The target is N-alpha-acetyltransferase 40 from Strophariaceae, possibly a single domain of it: MECLFICNAFRLHLLSLQLSSAVIIKHLRGPFPNTFPRESFAHVLRTFRLQVMHSNDLKEGQCNSIWSLFETNMRGMYEASSFGWDPQAKQKELFHSLSRFLLVTDTEKSELVAFTNFRFEVEGGEDLIYCYDLQVSPSTQGVGLGKNMMKELEKIAQSYNMEKIALTVFKANTKAAAFYKAFGFELDLTSPNFLEEEDELDPDEVETTDYEILSKGVPPKLAAAWAETS

The starting design was a 78-residue minibinder: SDEEVERLFRRAQRRFRRRHPNLLFLFDDDDFDDDDDDEEVRLYLRAHHLFREWLRARESGDSEEVAEELLELLRQLQ

The predicted pose of the binder on its target:
Amino acid sequence: MECLFICNAFRLHLLSLQLSSAVIIKHLRGPFPNTFPRESFAHVLRTFRLQVMHSNDLKEGQCNSIWSLFETNMRGMYEASSFGWDPQAKQKELFHSLSRFLLVTDTEKSELVAFTNFRFEVEGGEDLIYCYDLQVSPSTQGVGLGKNMMKELEKIAQSYNMEKIALTVFKANTKAAAFYKAFGFELDLTSPNFLEEEDELDPDEVETTDYEILSKGVPPKLAAAWAETS
Amino acid sequence: SDEEVERLFRRAQRRFRRRHPNLLFLFDDDDFDDDDDDEEVRLYLRAHHLFREWLRARESGDSEEVAEELLELLRQLQ
């Protein structure tokens, strides 16, 4: 049997290089949540382009749009968190060479309206996608863009035999937590608030942690083949 | 047993994340200042490194020495 021996750094590099750029067209019908004070929602068909990008291929304008959307959505929560607001550190994280993006553009306006930032990672012996950010513009929230981005991330995870998708969410971000749980995410066993009977518990430590780690298993595409050969 | 090593490491990982929430994604030595002098942080980072080595060695069936060192560190992190 040819089980590949791959050190973690080399395997991550191979996976990161294999991820191809792809363009996906989504047609979504809504009411869209942008309303003027006396208008009701309008039900229109809008077309979105979903595109996979390596961070190193982003143009300056795309980087600026990603940052503006992140800051708009998240600055207040970071300022209130144990992480604090450190834009320089966050930009290094977002635009790291291992970062991959799924960008969502409104094709009629040529405007970035959503993105997710993710990486292939190995943690605790598991191959996974870590979703660092998922952001939807306030003007286009509530019409399924977040769900569509997660579905594409699941397809990528399955194509590359990742065991799960994991992410961090602030406990105060109840809307995001509800979205992830409705999508089937559960508390990850590495989350600081995951409890086992033998854990030493300082109640103050558990209660002061302001984030949790959620994960969702991905059926490995080749799991049956591996089981049959072992 | 392999299951015991994994369980003990994940417990240490959860405890570390509770005690050091600002270090969730900082596993690069260049991101840690050695002046931090926190022995718990240094022990955890070494345990994390050994756990990854243990996982690799487990595939070859030659993991006992790494497992012993890892278990000793995990006991210190209790």
């Amino acid at each position: 049997m040819e089980c590949l021996f791959i050190c973690n750094a080399f395997r991550l590099h191979l996976l990161s290089l294999q991820l191809s750029s792809a363009v996906i067209i989504k047609h979504l019908r809504g009411p869209f949540p942008n309303t003027f004070p006396r208008e009701s929602f309008a039900h229109v068909l809008r077309t979105f382009r979903l595109q996979v990008m390596h961070s190193n291929d982003l143009k300056e304008g795309q980087c600026n749009s990603i940052w503006s959307l992140f800051e708009t959505n998240m600055r207040g929560m970071y300022e209130a968190s144990s992480f604090g607001w450190d834009p320089q550190a966050k930009q290094k994280e977002l635009f790291h060479s291992l970062s991959r993006f799924l960008l969502v553009t409104d094709t009629e306006k040529s405007e970035l309206v959503a993105f997710t930032n993710f990486r292939f990672e190995v943690e605790g012996g598991e191959d996974l996608i870590y979703c660092y950010d998922l952001q939807v513009s306030p003007s286009t929230q509530g019409v399924g863009l977040g769900k569509n981005m997660m579905k594409e991330l699941e397809k990528i995870a399955q194509s590359y035999n990742m065991e799960k998708i994991a992410l961090t969410v602030f406990k105060a971000n109840t809307k995001a937590a509800a979205f992830y749980k409705a999508f089937g995410f559960e508390l990850d066993l590495t989350s600081p608030n995951f409890l086992e009977e033998e854990d030493e518990l300082d109640p103050d430590e558990v209660e002061t942690t302001d984030y949790e780690i959620l994960s969702k298993g991905v059926p490995p595409k080749l799991a049956a083949a591996w089981a049959e050969t072992s | 047993s392999d299951e015991e090593v994994e369980r003990l490491f994940r417990r240490a990982q959860r405890r570390f994340r509770r005690r050091h929430p600002n270090l969730l994604f900082l596993f690069d030595d260049d991101d840690f200042d050695d002046d931090d002098d926190d022995e718990e942080v240094r022990l955890y980072l070494r345990a994390h490194h050994l756990f990854r080595e243990w996982l690799r060695a487990r595939e070859s069936g030659d993991s006992e020495e790494v497992a012993e060192e890892l278990l000793e560190l995990l006991r210190q992190l209790q």

The site on the target spans strands bearing Glu121, Glu123, Tyr130, Tyr132 and Tyr211, loops around Phe83 and Gly124, and an acid-rich stretch from Leu189 to Glu205. All structures and binding effects described here were computed, not measured.

The first candidate put asparagine in place of the binder's Leu24, in a loop. The starting design had no reliable pose, so the leucine had no known partners. The candidate ranked worse. It did not settle on the target either, leaving no contacts to explain the result.

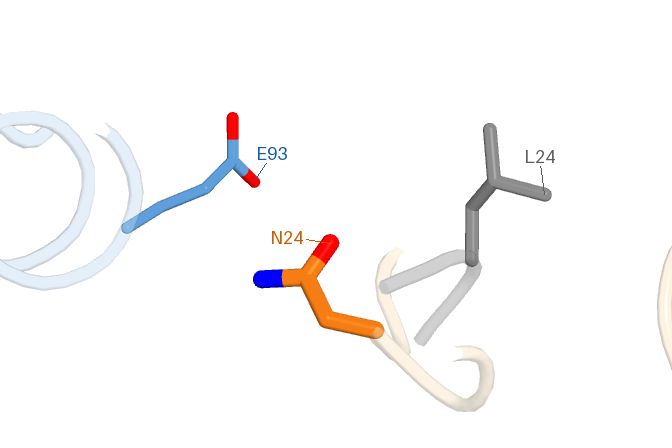
Asparagine in place of Leu24 near target Glu93, with the old binder overlaid on the new pose (old side chain gray, new one orange, target residues blue). Only one of the repeated predictions is pictured each time, with dashes for its possible hydrogen bonds; some don't hold up in repeat predictions, and the text doesn't count them.

Next came leucine in place of Phe51, in the second helix of the still unplaced binder. Predicted affinity rose, and this became the working design. A definite pose emerged, with Leu51 against the target's Gly124. Glycine lets neighbors come close, and the smaller leucine may have fitted there more easily than a ring.

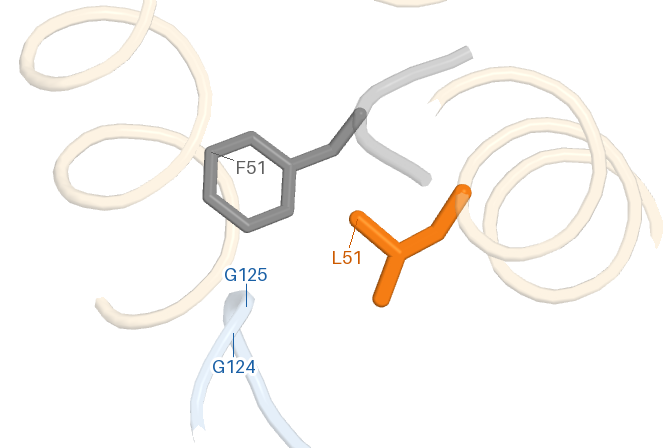
Leucine in place of Phe51, with target Gly124 and Gly125.

Two changes followed together: glutamine in place of Phe27, a loop residue with no lasting target contact, and glutamate in place of Arg56, which rested on the target's Ile6 from the second helix. The pair outperformed the working design in silico and was kept. Gln27 grazed target residues Glu121 to Glu123, while Glu56 brushed Phe5 and Cys7. Glutamine's amide may suit that polar strand, but neither change can be credited alone.

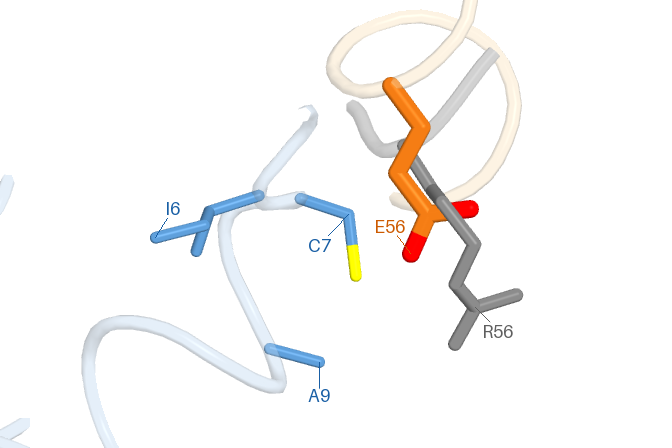
Glutamate in place of Arg56, with target Ile6, Cys7 and Ala9.

In the first helix, leucine went in place of Arg10, which lay against the target's Leu189. Predicted affinity fell. Leu10 only skimmed Thr190. The binder's Gln13 gained a hydrogen bond to Glu123 and its Pro21 met Ser82, but Arg14 lost its packing against Glu196 and Leu51 left Gly124. Arginine's reach and charge probably suited this acidic region better.

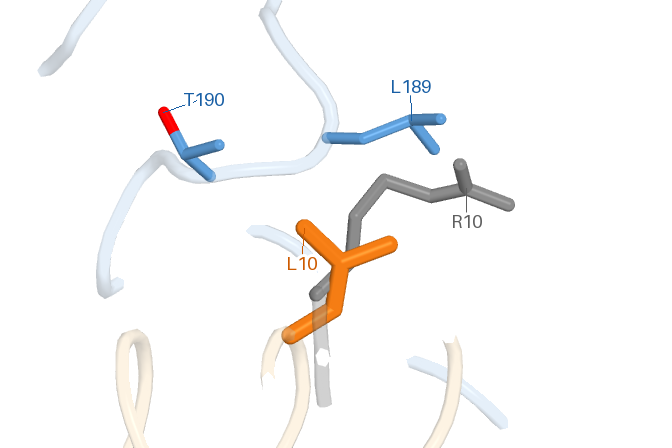
Leucine in place of Arg10, with target Leu189 and Thr190.

On the same helix, threonine was tried in place of Arg15, which made no persistent contact with the target. This candidate ranked better and became the working design. Thr15 stayed off the target too, so its contacts do not explain the gain.

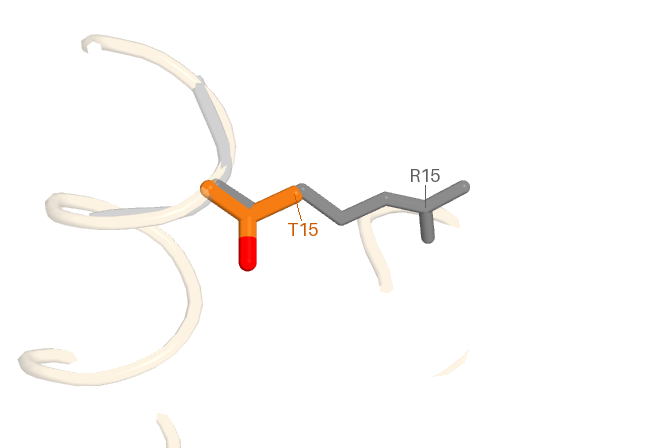
Threonine in place of Arg15, with no target residue close enough to show.

The next candidate combined isoleucine in place of Leu24 with valine in place of Phe25. By now Leu24 nestled against the target's Phe83 and Tyr211, and Phe25 against Tyr130 and Tyr132. Predicted affinity dropped sharply, and the pose became unreliable. Both replacements branch close to the backbone and may have fitted this aromatic patch poorly, though their effects cannot be separated.

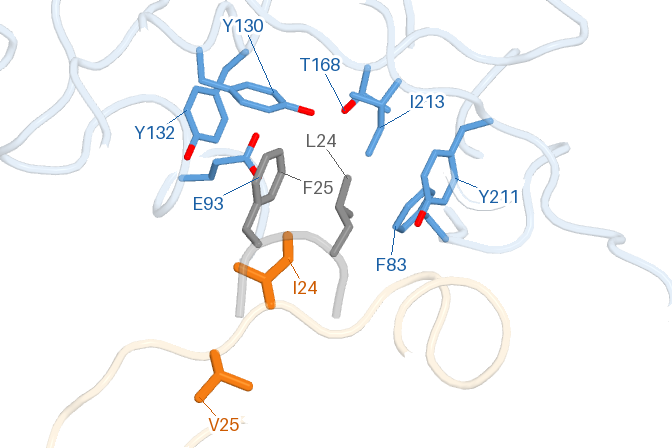
Isoleucine in place of Leu24 and valine in place of Phe25, overlaid on the earlier pose, with target residues including Phe83, Tyr130, Tyr132 and Tyr211.

Tyrosine then went in place of both Phe9 and Arg17 in the first helix. Phe9 touched the target's Gly124. Arg17 formed a salt bridge with Glu123, hydrogen-bonded to Thr190 and its backbone, and leaned on Pro192 and Ile213. The candidate ranked far worse, with no dependable pose. Tyrosine cannot supply arginine's positive charge, a plausible cause, although the change at Phe9 may also have contributed.

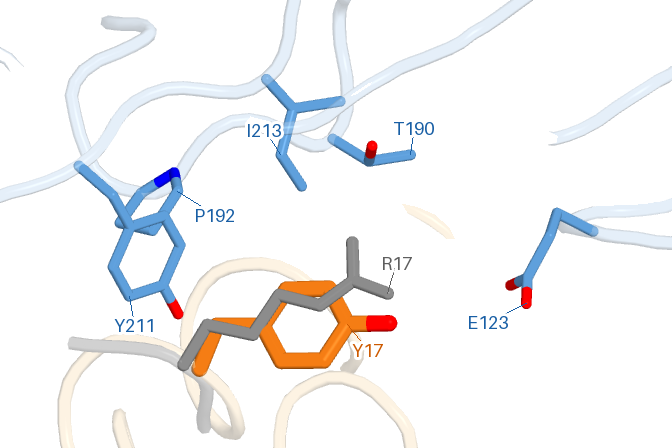
Tyrosine in place of Arg17, with target Glu123, Thr190, Pro192, Tyr211 and Ile213.

Another pairing put tryptophan in place of Arg14 and asparagine in place of Arg17. Arg14 made salt bridges with the target's Glu196 and Asp199, hydrogen-bonded to the Leu189 backbone, and lay along Thr190 and Phe194; Arg17 still held Glu123 and Thr190. Predicted affinity was much lower, and the binder no longer docked convincingly. Removing positive charge opposite these acids probably hurt, but each change's share is unknown.

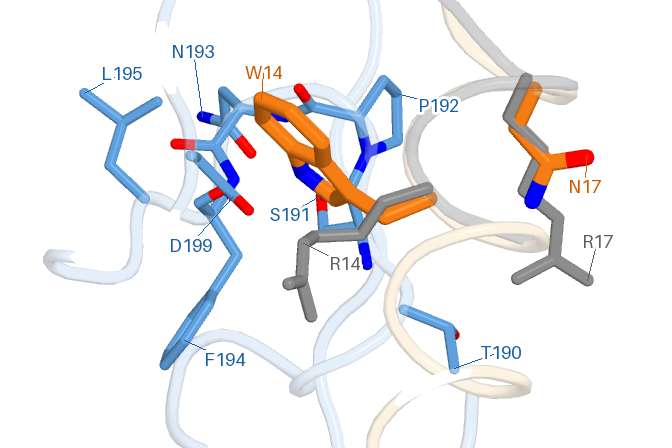
Tryptophan in place of Arg14 and asparagine in place of Arg17, overlaid on the earlier pose, with target residues including Thr190, Pro192, Phe194 and Asp199.

Back in the loop, proline was tried in place of Leu26, which had no regular partner on the target. It underperformed in silico. Pro26 found no partner either, and neighboring Gln27 lost a hydrogen bond it had been making to the target's Val122 backbone. Proline restricts backbone angles and may have pulled Gln27 out of line.

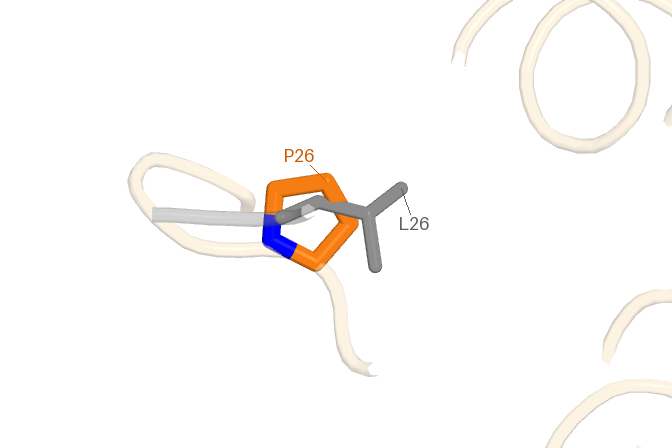
Proline in place of Leu26, with no target residue within drawing range.

Alanine in place of Leu24 altered the side chain lying against the target's Phe83 and Tyr211. Predicted affinity fell. Ala24 scarcely reached Tyr211, while the binder's Asn22 lost Phe83 and its Phe25 lost Tyr132. Leucine's nonpolar bulk seems to seat this whole stretch of loop.

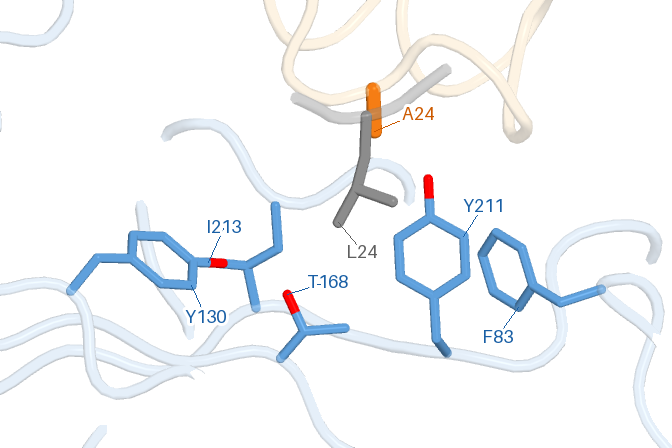
Alanine in place of Leu24, with target residues including Phe83 and Tyr211.

The following candidate carried tyrosine in place of Arg18, in the first helix, and asparagine in place of Glu59, in the second. Arg18 had a salt bridge to the target's Asp199, hydrogen bonds to the Pro192 and Phe194 backbones, and contact with Leu201. Glu59 rested on the target's Leu4. The result ranked far worse and lacked a credible pose. Losing Arg18's network is the likelier cause, though it was not tested alone.

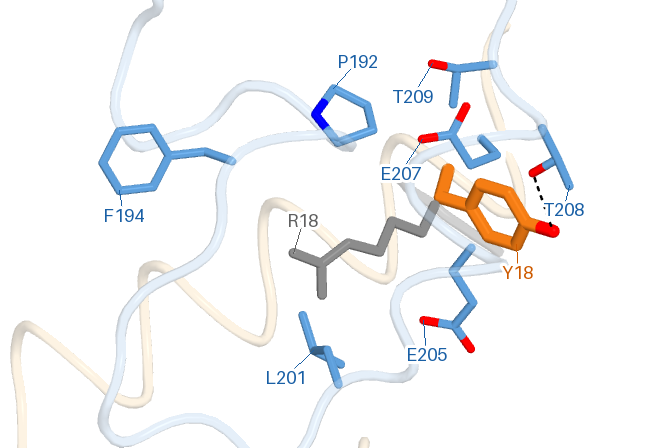
Tyrosine in place of Arg18, with target residues including Pro192, Phe194, Leu201 and Glu205.

Proline was then put in place of Phe25, whose ring met the target's Tyr130 and Tyr132. Predicted affinity was lower. Pro25 kept only Tyr130 and the pose moved, separating the binder's Arg10 from Thr190, Leu24 from Phe83, and Gln27 from its hydrogen bond with Val122. A short, rigid residue probably could not span both tyrosines or preserve the loop's shape.

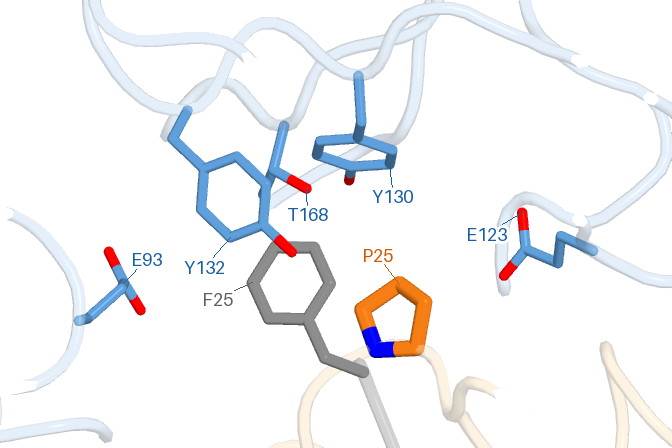
Proline in place of Phe25, with target residues including Tyr130 and Tyr132.

Lysine was also tried in place of Phe25, facing the same tyrosines. It outperformed the working design in silico and was carried forward. Lys25 kept both tyrosine contacts and added a salt bridge to the target's Glu121. Its long carbon chain apparently stood in for the ring while delivering a charge to the nearby acid.

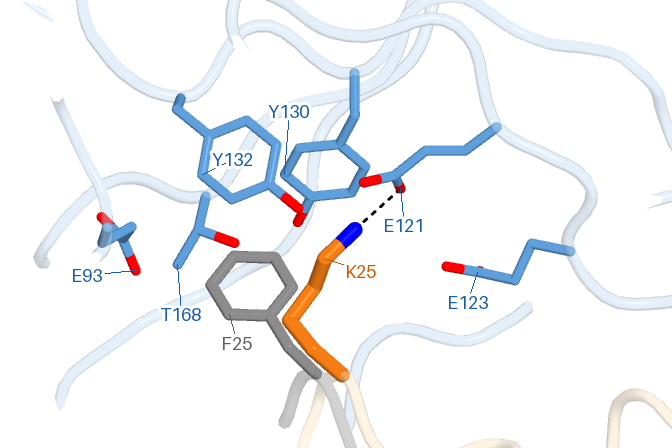
Lysine in place of Phe25, with target residues including Glu121, Tyr130 and Tyr132.

Proline in place of Leu26, still a residue without a stable target contact, was then tested beside Lys25. Predicted affinity fell steeply. Pro26 stayed clear of the target, and Gln27 again lost its hydrogen bond to Val122. That again suggests a distorted loop, though the contacts do not explain the larger penalty.

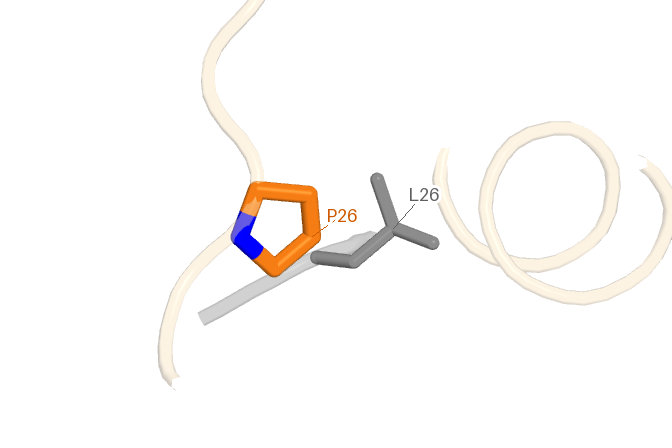
Proline in place of Leu26, with no target residue near enough to appear.

At the binder's N-terminus, glycine went in place of Ser1, which had no consistent contact with the target. Predicted affinity was essentially unchanged, and the working design stayed as it was. Gly1 was equally uninvolved, as might be expected of a free chain end.

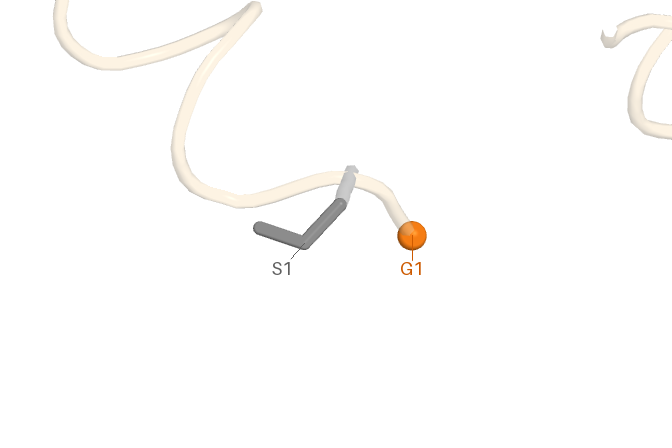
Glycine in place of Ser1, with the old binder overlaid on the new pose and no target residue close enough to draw.

The best design was the Lys25 candidate, which also carried Thr15, Gln27, Leu51 and Glu56. It ranked far better than the start and had a confidently modelled interface.

Its sequence was: SDEEVERLFRRAQRTFRRRHPNLLKLQDDDDFDDDDDDEEVRLYLRAHHLLREWLEARESGDSEEVAEELLELLRQLQ

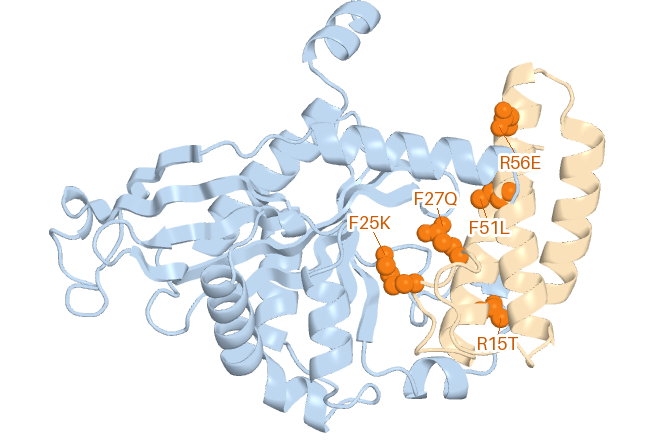
The final complex, with the target pale blue, the binder pale orange and side chains that differ from the start as orange spheres.

Against this target, the predictions favor an arginine-rich first helix. The binder's Arg11, Arg14, Arg17 and Arg18 paired with the target's Glu123, Glu196, Glu198 and Asp199, while Arg10 lay along Leu189 and Thr190. Every candidate that replaced one of these arginines ranked worse, though only Arg10 was changed alone and Arg11 went untested.

In the binder's loop, they favor leucine at 24 against Phe83 and Tyr211, and a long, positively charged side chain at 25 that crosses Tyr130 and Tyr132 to reach Glu121. Gln27 supplied a hydrogen bond to the Val122 backbone, and in the second helix leucine was preferred to phenylalanine at 51, beside Gly124. The predictions argue against neutralizing the interface arginines, shrinking Leu24, or placing proline at 25 or 26.